Biochemist: A phenylalanine on a target loop, with a histidine next door, stands out at this site. The target is a DUF3081 family protein from Oceanospirillaceae: MNAKVYSLLKLFEIITRHGQPTSEGKALQGITVSSDADGYQLEFRSNGVRISIGFHNTYLETGESKQALSQFFKKADRLLKSYEQQRVVG

The starting binder is a nanobody, numbered sequentially along its chain: QVQLVEYGGGSVQAGGYLRLSCVASGSNISLYAMGWYRQAPGKERELVASISRRGRTYYADSVKGRFTISRDNAKNTVYLQMNSLKPEDTAVYYCAAFSLEYPPSFYWGQGTQVTVSS

Structural biologist: That is target F55, beside H56; another target loop carries D38 and Y40. Every structure and outcome here comes from computation, with nothing measured at the bench.

Biochemist: Binder S50 hydrogen-bonds to target Y40 and H56, while binder F98 lies against target Y40, L42 and F55. Could S50G+F98L weaken the interaction?

Structural biologist: Yes, it likely does, and no reliable pose emerges. Losing either the hydroxyl or the ring could be responsible. The starting design stays.

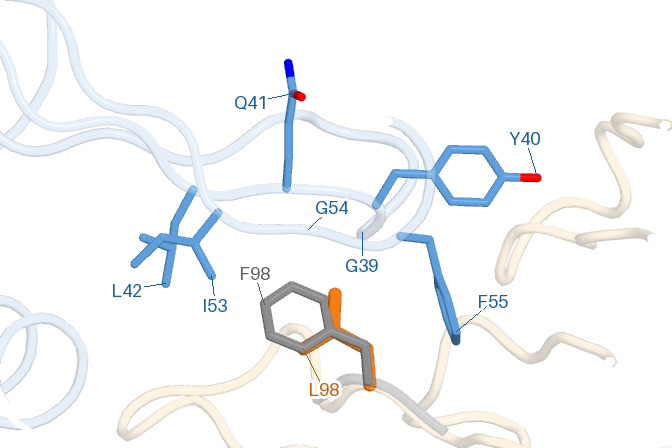
F98L near target Y40, L42 and F55, laid onto the earlier pose, with the old side chain gray, the new orange and target residues blue. Dashes in these pictures mark polar contacts in a single prediction; the text counts only contacts that most of the models share.

Biochemist: Binder L31 has no steady partner, and L100 touches target S35, G39 and L42. What does L31I+L100V do?

Structural biologist: It greatly strengthens predicted binding, giving the best design so far. V100 trades target L42 for Q41, I31 stays unengaged, and binder R53 gains a hydrogen bond to target D36's backbone. The shorter valine may let the nanobody settle closer, though neither change is isolated.

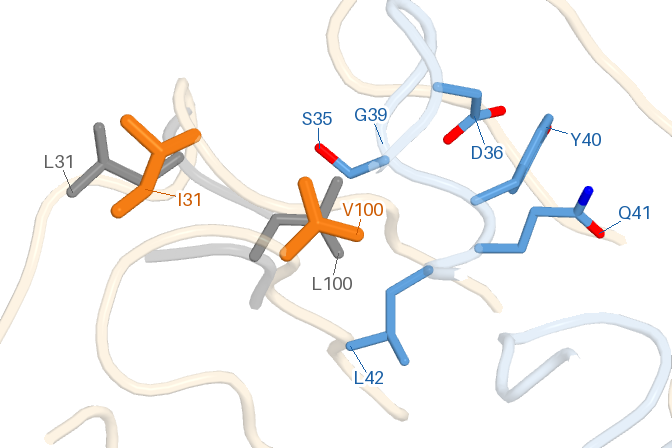
L31I+L100V, with target S35, G39, Q41 and L42.

Biochemist: Building on that, does Y58G+V100L bind less or more avidly? Binder Y58 rests on target H56, and V100 on target S35, G39 and Q41.

Structural biologist: Far less avidly, by prediction, with no dependable pose. The starting design docks with leucine at 100, so I suspect the lost tyrosine ring, but both may contribute.

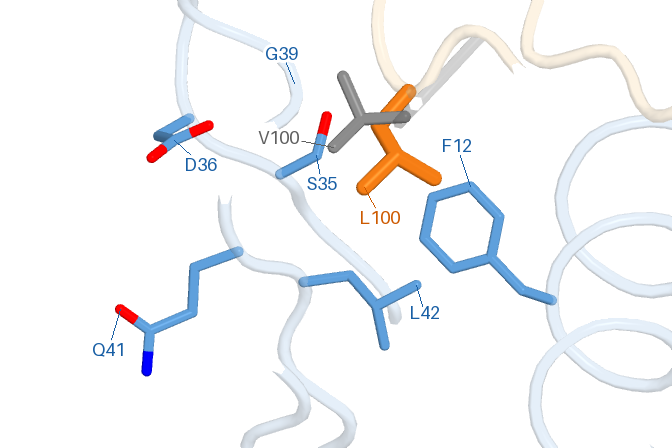
V100L, with target S35, G39, Q41 and L42.

Biochemist: Binder S52 hydrogen-bonds to target D38, and F98 now spans target Y40 to L42 and I53 to F55. Is S52D+F98L predicted to bind more strongly?

Structural biologist: No, far more weakly, and its placement is uncertain. Aspartate could repel target D38, while leucine would cover less surface than phenylalanine.

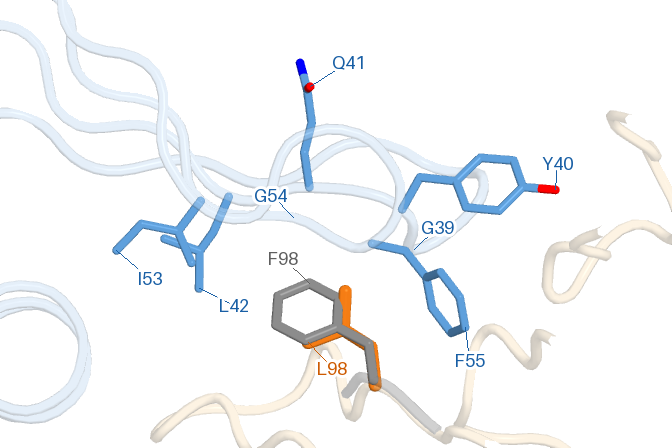
F98L laid onto the earlier pose, near target Y40, L42 and F55.

Biochemist: Could F98L+Y102F weaken the interaction? Binder F98 covers that same patch, and Y102 hydrogen-bonds to target E13 and R17.

Structural biologist: Yes, the predicted loss is large, without a trustworthy pose. F98L keeps appearing in weaker variants, which is suggestive, but it always has company.

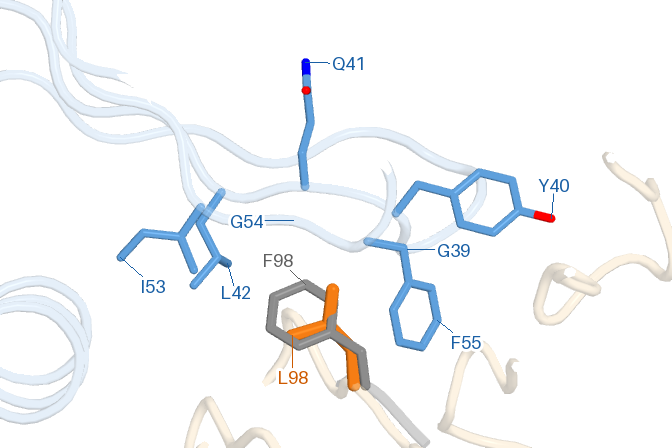
F98L, with target Y40, L42, I53 and F55.

Biochemist: Binder G35 grazes target F55, and R56 forms a salt bridge with target D38. What does G35L+R56L do?

Structural biologist: It sharply weakens predicted binding, leaving no convincing pose. Leucine at 35 may crowd target F55, and at 56 it cannot pair with a charge; their shares are unknown.

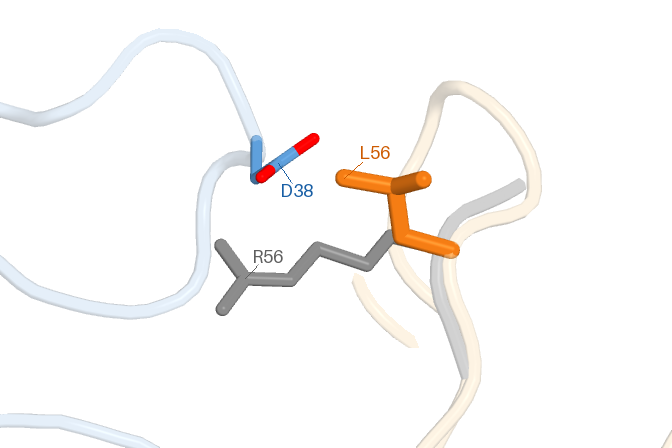
R56L laid onto the earlier pose, beside target D38.

Biochemist: Does F98Y alone bind less or more avidly? The binder's ring sits among target Y40, L42, I53 and F55.

Structural biologist: Far less avidly in the model, which cannot place it reliably. Here one change is responsible. Presumably this snug, largely nonpolar patch has no room or partner for a hydroxyl.

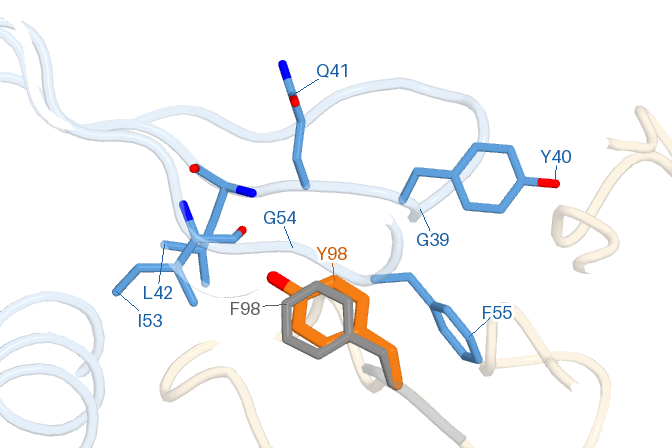
F98Y laid onto the earlier pose, near target Y40, L42, I53 and F55.

Biochemist: Is Y102E predicted to bind more strongly? The binder's tyrosine hydrogen-bonds to target E13 and R17.

Structural biologist: No, it appears comparable, so it is not carried forward. The glutamate loses both bonds and sits against the like charge of target E13. That tolerance suggests a peripheral position, where water may screen the repulsion.

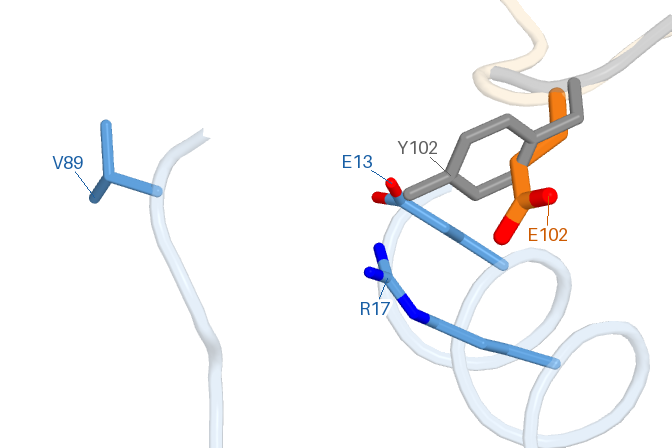
Y102E, with target E13, R17 and V89.

Biochemist: Binder S52 bonds to target D38 and Y40, and F106 contacts target I53, G54 and T58. Could S52G+F106Q weaken the interaction?

Structural biologist: Yes, it likely does. G52 keeps only its backbone bond to target Y40, Q106 just brushes target F55, and binder F98 loses target Q41 and L42. Both flanks seem to loosen, so neither change takes sole blame.

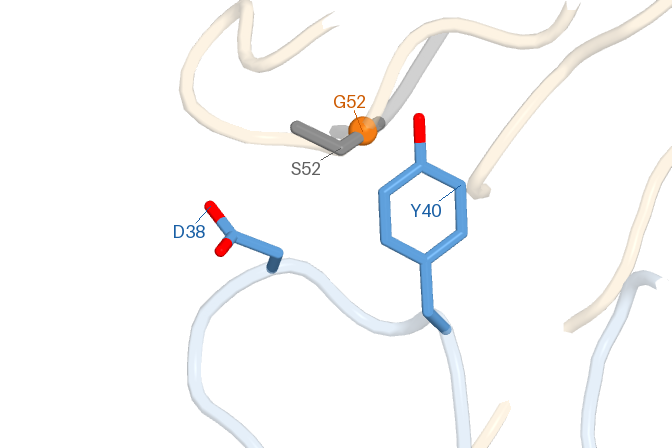
S52G, with target D38 and Y40.

Biochemist: Binder T57 skims target Y40, and S105 skims target L9. What does T57M+S105G do?

Structural biologist: It strengthens predicted binding greatly and becomes the best design so far. Both new residues remain marginal, while binder P104 shifts from target L42 to E13. The contacts don't explain the gain, although glycine might let CDR3 bend more comfortably.

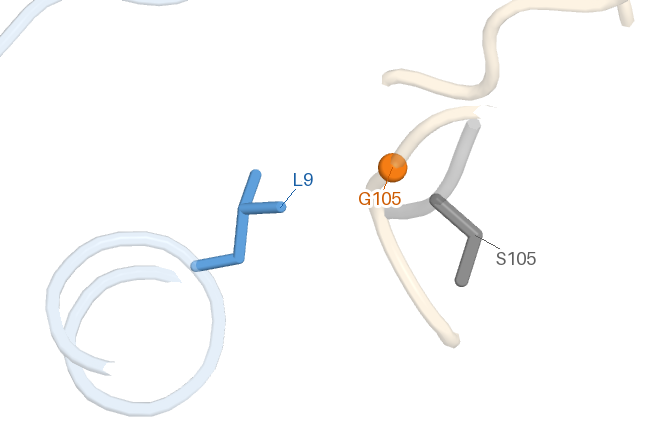
S105G, beside target L9.

Biochemist: On that background, does S50N bind less or more avidly? The binder's serine hydrogen-bonds to target Y40 and H56.

Structural biologist: Less avidly, the model says. Asparagine keeps the bond to target Y40 but loses H56, and binder F106 slips off target G54 and T58. Serine's short hydroxyl apparently suits bridging the two loops.

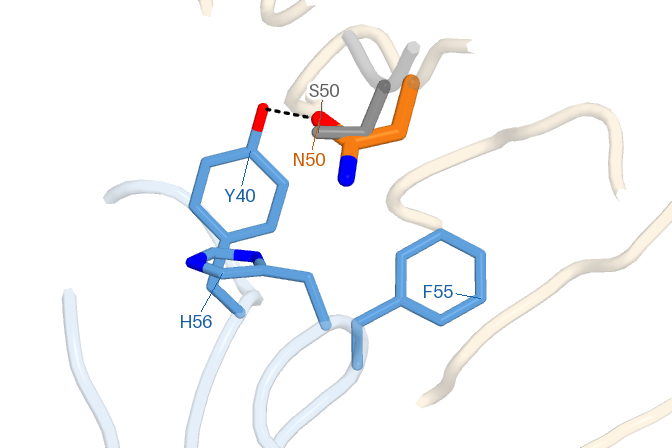
S50N, with target Y40, F55 and H56.

Biochemist: Binder S99 is in slight contact with target L42, and P104 nestles against target L9, F12 and E13. Is S99Y+P104F predicted to bind more strongly?

Structural biologist: No, much more weakly, with no credible pose. The added rings may overcrowd the site, or removing proline may relax a useful loop shape.

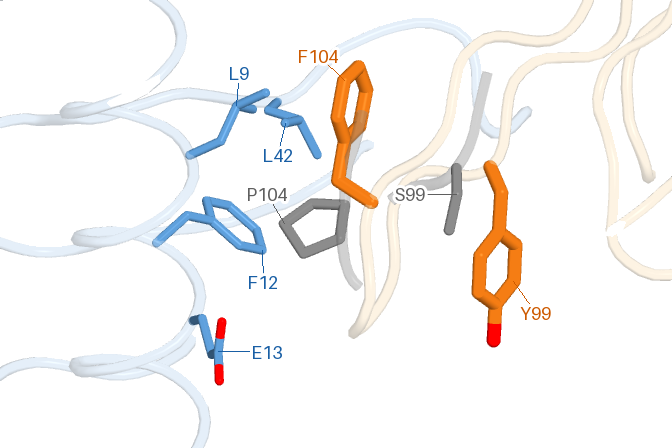
S99Y+P104F, with target L9, F12, E13 and L42.

Biochemist: Could F98Q+Y102F weaken the interaction? Binder F98 still lies between target Y40 and F55, and Y102 now touches target E13 and T16.

Structural biologist: Yes, a large loss is predicted, and the docking is unresolved. Since 102 tolerates glutamate and 98 rejects even tyrosine, the polar glutamine is the likelier cause.

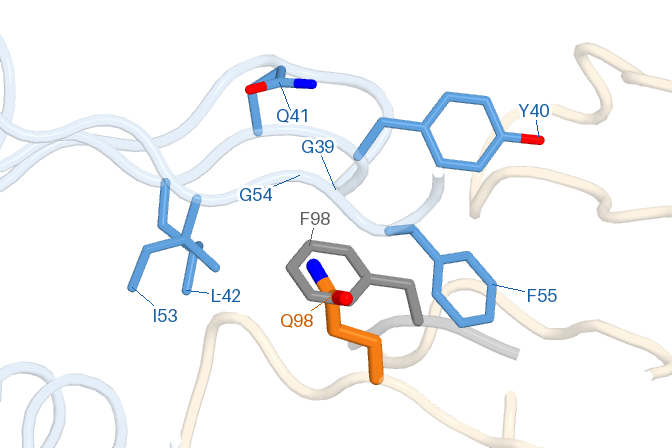
F98Q, with target Y40, L42, I53 and F55.

Biochemist: What does S50A+F106M do? Binder S50 bridges target Y40 and H56, and F106 covers target I53, G54 and T58.

Structural biologist: It weakens predicted binding. Alanine still touches target Y40 and F55 but makes no hydrogen bonds, and methionine meets only target F55. That fits a need for serine at 50, though losing the ring may also matter.

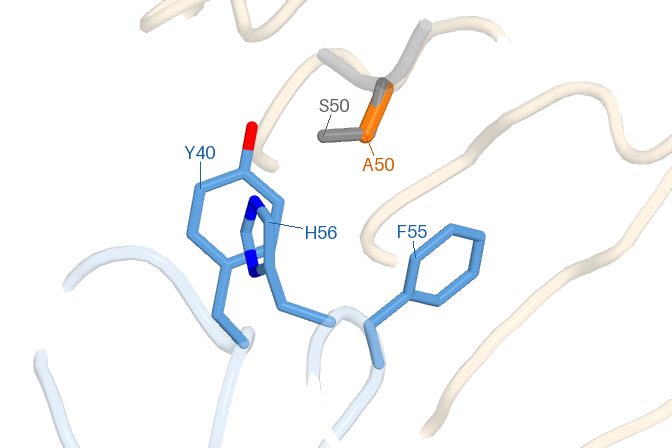
S50A, with target Y40, F55 and H56.

Biochemist: Binder R56 pairs with target D38, and Y102 leans on target E13 and T16. Does R56S+Y102R bind less or more avidly?

Structural biologist: About equally, by prediction, so it is not adopted. S56 loses the salt bridge but retains the backbone bond to target Y40, and R102 finds no lasting partner. The bridge seems dispensable here, which makes G35L more suspect in the earlier G35L+R56L variant.

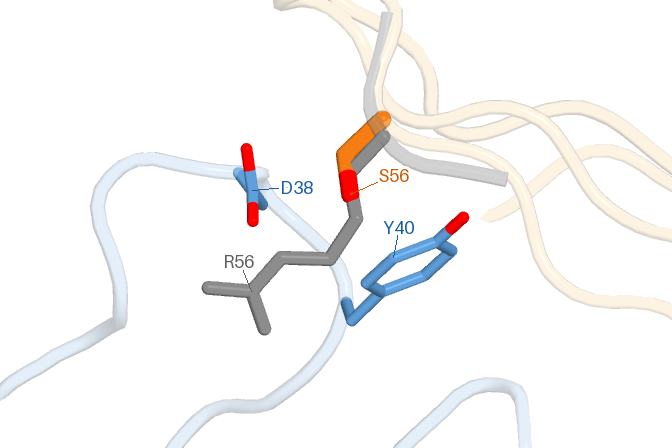
R56S, with target D38 and Y40.

Biochemist: Binder A96 touches target F55. Is A96K predicted to bind more strongly?

Structural biologist: Yes, it appears to, and the change is kept. Lysine preserves that contact and adds a hydrogen bond to target F55's backbone, while binder A33 also meets F55. The long side chain probably lies along the residue while its amine reaches the carbonyl.

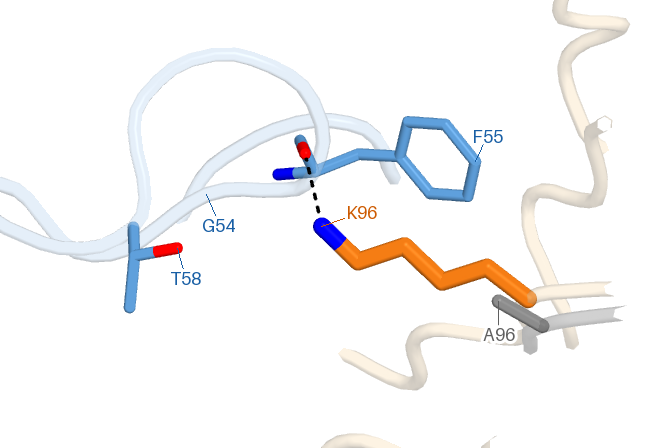
A96K, with target G54, F55 and T58.

Biochemist: Which design is best overall?

Structural biologist: The one carrying L31I+T57M+A96K+L100V+S105G, predicted to bind far better than the start, with a confidently modelled interface: QVQLVEYGGGSVQAGGYLRLSCVASGSNISIYAMGWYRQAPGKERELVASISRRGRMYYADSVKGRFTISRDNAKNTVYLQMNSLKPEDTAVYYCKAFSVEYPPGFYWGQGTQVTVSS

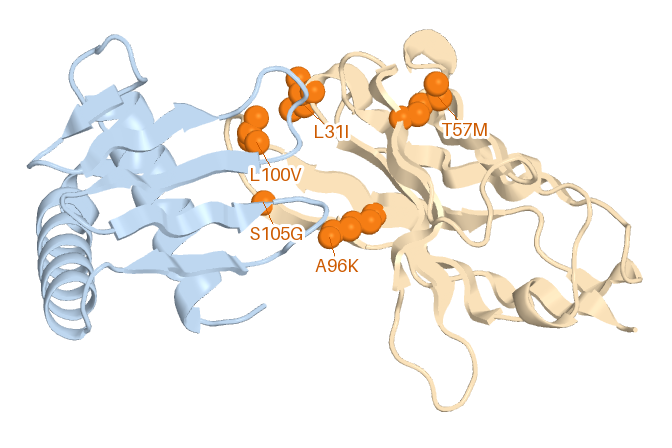
The final complex, with the target pale blue, the binder pale orange and side chains differing from the start as orange spheres.

Biochemist: What does this target want from a binder?

Structural biologist: The predictions favor enclosing target Y40 and F55. That means phenylalanine at binder 98, serine at 50 to bridge target Y40 and H56, and lysine at 96, which joins binder Y37 in bonding to F55's backbone. Around target D38, the modelled interface uses binder S52, R53 and R54, while R56 looks replaceable, at least by serine.

With less certainty, since these changes come in pairs, they favor valine at binder 100 and glycine at 105, alongside I31 and M57, and keeping Y58, P104 and F106. Position 102 appears permissive. They argue against polar groups at 98 and replacing S50, and more tentatively against an acid at 52 or extra bulk at 35, 99 and 104.